User: The target is S-adenosylmethionine decarboxylase proenzyme from Rhodobacterales.

Target sequence: MTQFDPQIALGQHVIADFCGADHLVDPIPAKAIFAQAAKAAGAELLEIKLHDFGDRAGFTGVALLAESHISVHTWPEHAYAAIDIFMCGDCDPMRSLDVLRAYFTPAEEKLQILSRGFVMPPVLKA

Starting nanobody, numbered sequentially: QVKLEESGGGLVQAGGSLRLSCAASGSTDSIASAGWFRQAPGKEREFVADIIFGFDFTYYADSVKGRFTIYRDNYKNTVYLQMNSLKPEDTAVYYCNAFDDDDTKDYWGQGTQVTVSS

Folding the sequences together gives this model.
């Protein structure tokens, strides 16, 4: 069996469902939370865009990072937040998830962790 | 422009306490949060604690939870880190960080050395 590392991937994508969550209406504190989530993971923050749907309907937002992105979309009427953290390089998206979990305080969560951007290992000559 | 100045570092024996201060000056009206990071020799900078202004949301790294407390004094534009039950592994340069949400920009202090002897 030739030796290569088939687990070489460019990034990790954490998809989180936060159920029974709080802080789903006001987008203003979320901006600082995104910044801290990026830094906790070792990522460089480039830009944050948040949109408040008004009338306590929740918000959606994205933090653009040199290493990719963090996004959140909230449904206060369902006590739910959809969270998406994709990072490449030496970043650890689980540190961002820890920050978001502490802020949104979900009663339950479901996680999917995907490796993305598989690169072919070097061709080995026999 | 925001300027951050840390103080309160020093040498302390294990089990002891220190309080770090981070004073902010300049255009501080849109600073939304402040916190602390640390960097031990040969290690990457790591998150320690953060406080979001407005509703006093705090978040701590697991390694310091229960021993360190972050808080602010709005009147003095100052954020503090109370460090109790210090351990040799807490030895590091501690950096203050502040996030300006108008510019989406982070500001960093120069760092203050904390050395915990066994």
């Amino acid at each position: 069996m030739t030796q290569f590392d088939p687990q070489i991937a460019l990034g990790q994508h954490v998809i989180a469902d936060f159920c029974g969550a709080d802080h789903l209406v006001d987008p203003i504190p979320a901006k600082a939370i995104f910044a801290q989530a990026a830094k906790a993971a070792g990522a460089e923050l480039l830009e944050i865009k948040l949109h408040d749907f008004g009338d306590r309907a929740g918000f959606t937002g994205v933090a653009l990072l040199a290493e990719s992105h963090i996004s959140v979309h909230t449904w206060p009427e369902h006590a739910y937040a959809a969270i998406d953290i994709f990072m490449c390089g030496d970043c650890d998206p689980m540190r961002s998830l820890d920050v978001l979990r502490a802020y949104f305080t979900p009663a339950e969560e479901k996680l999917q962790i995907l490796s993305r951007g598989f690169v072919m290992p070097p061709v080995l000559k026999a | 422009q925001v300027k951050l100045e840390e103080s309160g570092g020093g040498l302390v024996q294990a089990g002891g306490s220190l309080r770090l201060s981070c004073a902010a000056s300049g255009s501080t009206d849109s600073i939304a949060s402040a916190g602390w990071f640390r960097q031990a020799p040969g290690k990457e900078r790591e998150f320690v604690a953060d406080i979001i202004f407005g509703f006093d949301f705090t978040y701590y790294a697991d390694s310091v939870k229960g021993r360190f407390t972050i808080y602010r004094d709005n009147y003095k534009n100052t954020v503090y880190l109370q460090m109790n039950s210090l351990k040799p592994e807490d030895t590091a340069v501690y950096y203050c960080n502040a996030f300006d949400d108008d510019d989406t920009k982070d500001y960093w202090g120069q760092g203050t050395q904390v050395t915990v002897s066994s």

Expert: All structures and binding changes here come from a model's predictions for each variant, not from measurements.

User: What does the binder mutation D50E do?

Expert: D50, in CDR2, hydrogen-bonds to target Q36 and rests against it. The mutation is computed to be unfavorable. E50 still touches Q36 but loses the hydrogen bond, and binder F55 leaves target Y103. The longer side chain probably carries its carboxylate out of position.

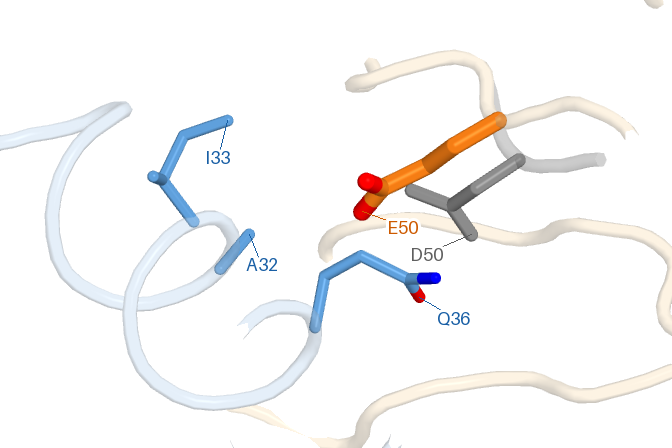
D50E near target A32, I33 and Q36, with the old side chain gray, the new one orange and target residues blue. Throughout, dashed lines are the polar contacts of just the one model drawn; the text follows the consensus of the predictions, so the two can differ.

User: What about F57Y with T104V?

Expert: F57, in CDR2, lies against target I33, A102 and Y103, while T104, in CDR3, meets target L45, E47 and I48. The pair is predicted to bind more weakly. Both keep their partners, and Y57 adds hydrogen bonds to the backbone of A102 and Y103, but binder F55 loses Y103. This step cannot separate the two mutations.

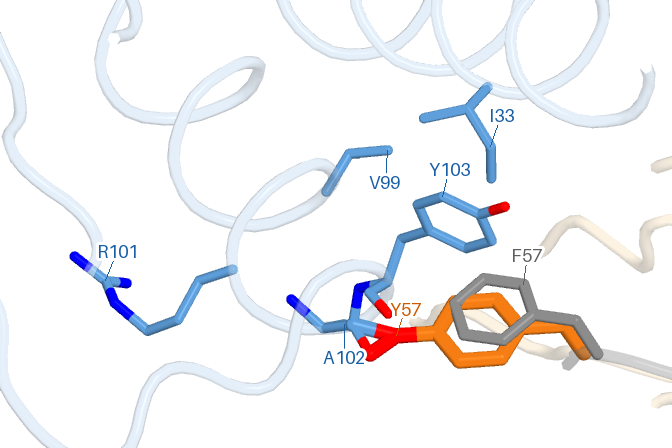
F57Y beside target I33, V99, R101, A102 and Y103.

User: And S33V in CDR1?

Expert: Binder S33 only grazes target A32. Valine brings a large predicted loss. The model cannot place the variant reliably, so contacts offer no explanation, though a branched side chain might disturb the loop.

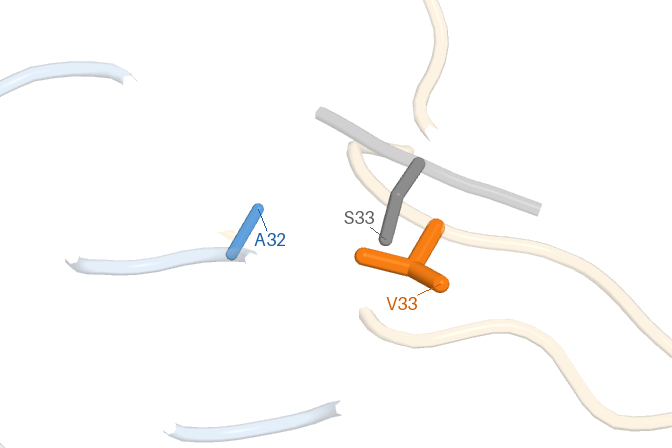
S33V next to target A32.

User: What does F57Y do alone?

Expert: The starting phenyl ring sits against target I33, A102 and Y103. Adding the hydroxyl is computed to be unfavorable. Y57 hydrogen-bonds to the A102 backbone and keeps Y103 but leaves I33, while binder D101 gains a salt bridge to target K31. Both tyrosine variants add hydrogen bonding without benefit, suggesting that this largely nonpolar patch prefers a plain ring.

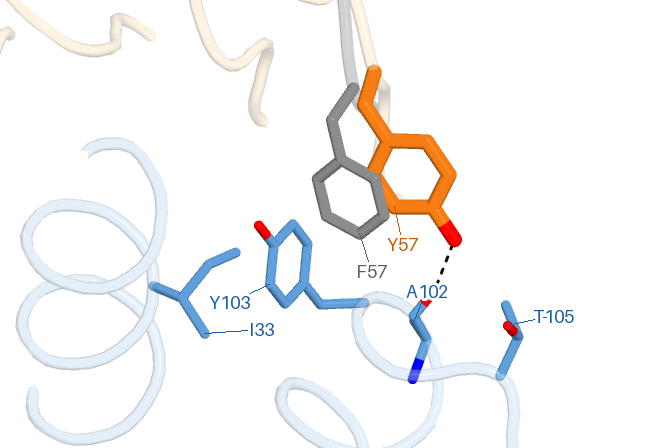
F57Y with target I33, A102, Y103 and T105.

User: How about F57H together with T104K?

Expert: These replace the ring on target I33, A102 and Y103 and the threonine on target L45, E47 and I48. The variant is predicted to bind far more weakly, and it has no dependable pose. Greater polarity at either patch could be responsible, but neither mutation is isolated.

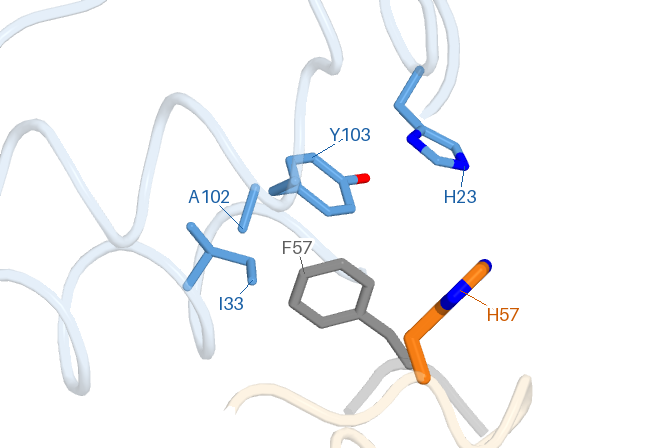
F57H overlaid on the earlier design's pose, with target H23, I33, A102 and Y103.

User: What happens with I52V?

Expert: I52, in CDR2, nestles against target A32 and I33. Shortening it gives a predicted gain, and this variant becomes the template, the design that further mutations build on. V52 keeps both contacts, and binder Y59 now reaches target Q36. The smaller hydrophobic side chain may let the loop settle more comfortably against the helix.

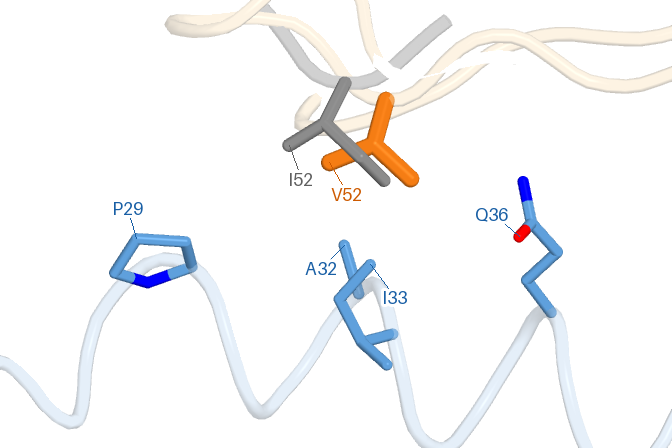
I52V among target P29, A32, I33 and Q36.

User: And G54S with F55V, in the same loop?

Expert: G54 has no consistent partner, and in the template F55 leans on target P29. Together the mutations are computed to be favorable, so both carry forward. S54 brushes target I28 and P29, and V55 stays on P29, although binder V52 loses target I33 and binder Y59 loses target Q36. An aromatic ring seems unnecessary at 55, but the contacts don't explain the gain, and neither mutation can take sole credit.

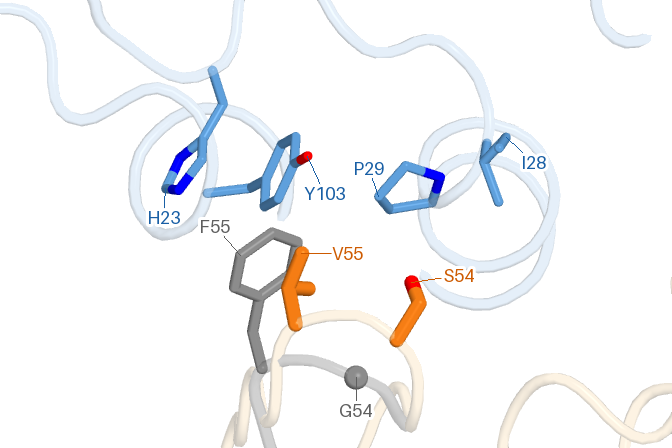
F55V and G54S near target H23, I28, P29 and Y103.

User: What does D101E do in CDR3?

Expert: D101 touches target K31, with a hydrogen bond involving the backbone. The glutamate variant is predicted to bind more tightly and becomes the template. E101 stays against K31 without that bond, and binder Y59 regains target Q36. A longer acid may sit more easily beside the lysine, though no salt bridge appears.

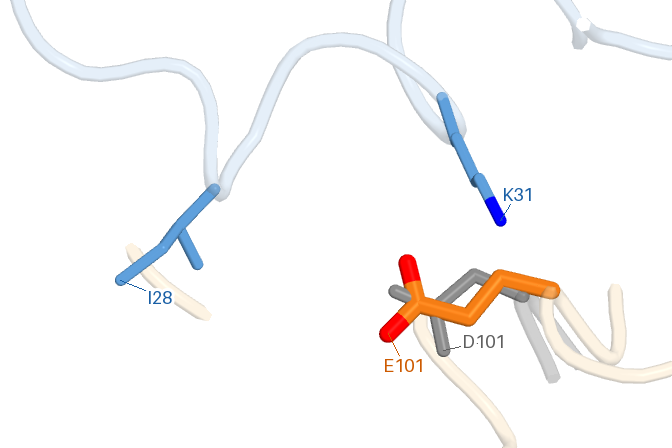
D101E beside target I28 and K31.

User: What about N97Q plus D106Y?

Expert: Both CDR3 residues engage target K39, N97 through a hydrogen bond and D106 through a salt bridge. Predicted binding is about the same, so the template stays. Q97 keeps the hydrogen bond, and Y106 lies against target K39 and L45. Binder F47 and D50 also reach K39, with D50 forming a salt bridge that may offset the lost one.

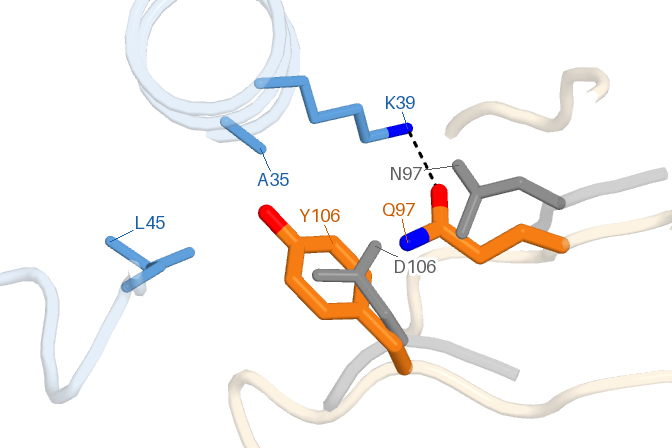
D106Y and N97Q around target A35, K39 and L45.

User: How does T104V fare by itself?

Expert: T104 rests on the target's L45, E47 and I48. The computed effect is neutral, and threonine stays. The similarly shaped valine keeps the same partners, so the hydroxyl appears dispensable. That fits F57Y driving the earlier pair's loss, although the template has since changed.

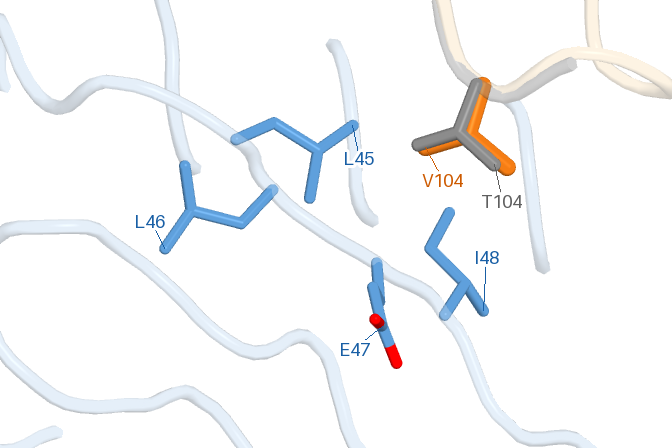
T104V against target L45, L46, E47 and I48.

User: And D106E?

Expert: D106 forms the salt bridge to target K39. Lengthening it leaves predicted binding essentially unchanged, and the mutation is not kept. E106 only skims target K39 and L45. Binder D50 again takes up a salt bridge with K39, and binder F99 reaches target I48, which may compensate.

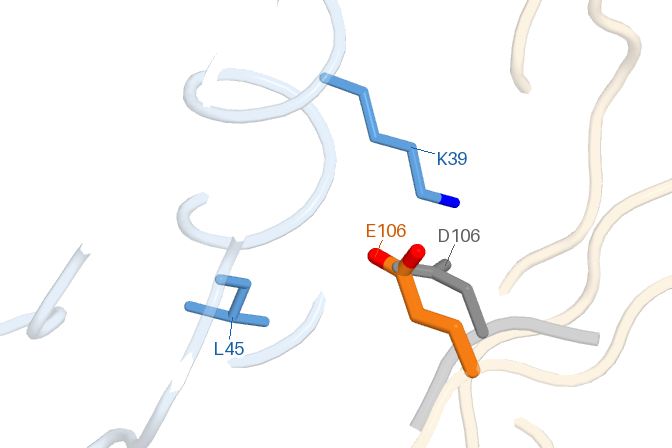
D106E near target K39 and L45.

User: What if D50Y accompanies D106E?

Expert: In the template, D50 hydrogen-bonds to target Q36 and D106 pairs with target K39. This combination is computed to be strongly unfavorable. Y50 touches target Q36 and V99 without the hydrogen bond, and binder Y59 loses Q36, while E106 keeps the salt bridge. Since D106E alone is neutral, D50Y is the likely cause. Like glutamate, tyrosine seems too large to reproduce aspartate's bond.

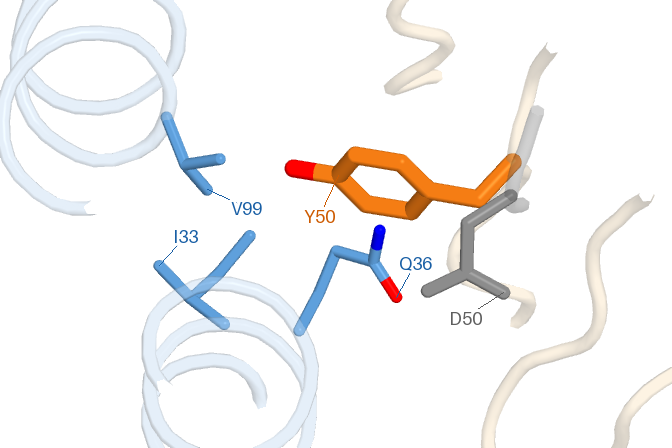
D50Y with target I33, Q36 and V99.

User: What does T58P do?

Expert: T58, in CDR2, makes no lasting contact with the target. Proline yields a predicted gain and joins the template. P58 itself only grazes target Q36, but binder D50 adds a hydrogen bond to Q36 involving the backbone, binder V52 regains target I33, and binder F47 reaches target K39. Proline restricts the backbone, so it may hold its neighbors in a better arrangement.

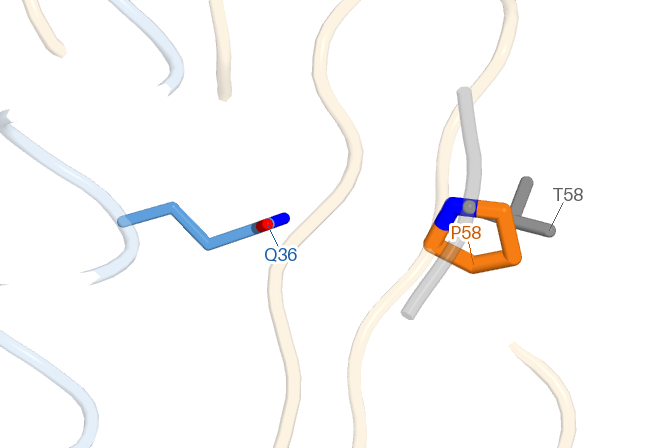
T58P near target Q36.

User: And A32Y in the binder's CDR1?

Expert: Binder A32 lightly touches the target's own A32. The result is a large predicted loss, so alanine stays. Y32 makes no more than the same glancing contact, and binder F99 loses target K31. The bulky ring may unsettle the neighboring CDR3.

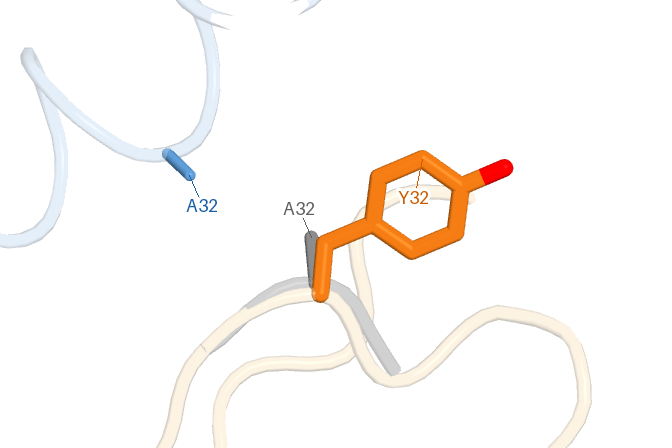
Binder A32Y beside target A32.

User: What about D106I?

Expert: This replaces the acid paired with target K39. There is little predicted change, and the template stands. I106 lies against target K39 and L45, and binder F99 gains target I48, while binder T104 loses target L45 and E47. Nonpolar contact apparently can stand in for the salt bridge, consistent with the tolerance for tyrosine and glutamate here.

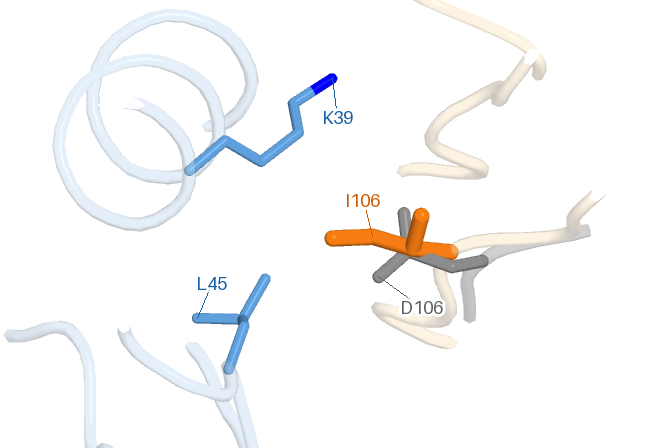
D106I against target K39 and L45.

User: Which design comes out best, and what does this target want?

Expert: The best carries I52V, G54S, F55V, T58P and D101E. It is predicted to bind far more tightly than the starting nanobody, with a confidently modelled interface.

Final sequence: QVKLEESGGGLVQAGGSLRLSCAASGSTDSIASAGWFRQAPGKEREFVADIVFSVDFPYYADSVKGRFTIYRDNYKNTVYLQMNSLKPEDTAVYYCNAFDEDDTKDYWGQGTQVTVSS

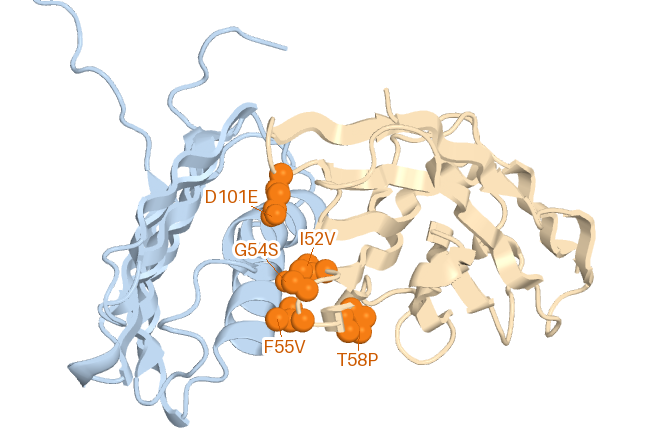
The final complex, with the target pale blue, the binder pale orange and side chains that differ from the start as orange spheres.

The predictions favor a binder that covers the target helix carrying K31, A32, I33, Q36 and K39. In CDR2, they favor a short acid at 50 to hydrogen-bond with target Q36, a compact valine at 52 against target A32 and I33, and phenylalanine at 57 on target I33, A102 and Y103. Proline suits 58, and serine at 54 with valine at 55 works as a pair near target P29.

In CDR3, glutamate is preferred at 101 beside target K31, and threonine or valine fits at 104 against target L45, E47 and I48. Target K39 takes a hydrogen bond from an amide at 97, while 106 accepts acidic or hydrophobic side chains. Binder F37, F47, Y59 and F99 supply aromatic contacts, though no step varies them.

The predictions argue against enlarging binder D50, putting tyrosine at 57, combining F57H with T104K, or adding bulk to CDR1 at binder A32 or S33.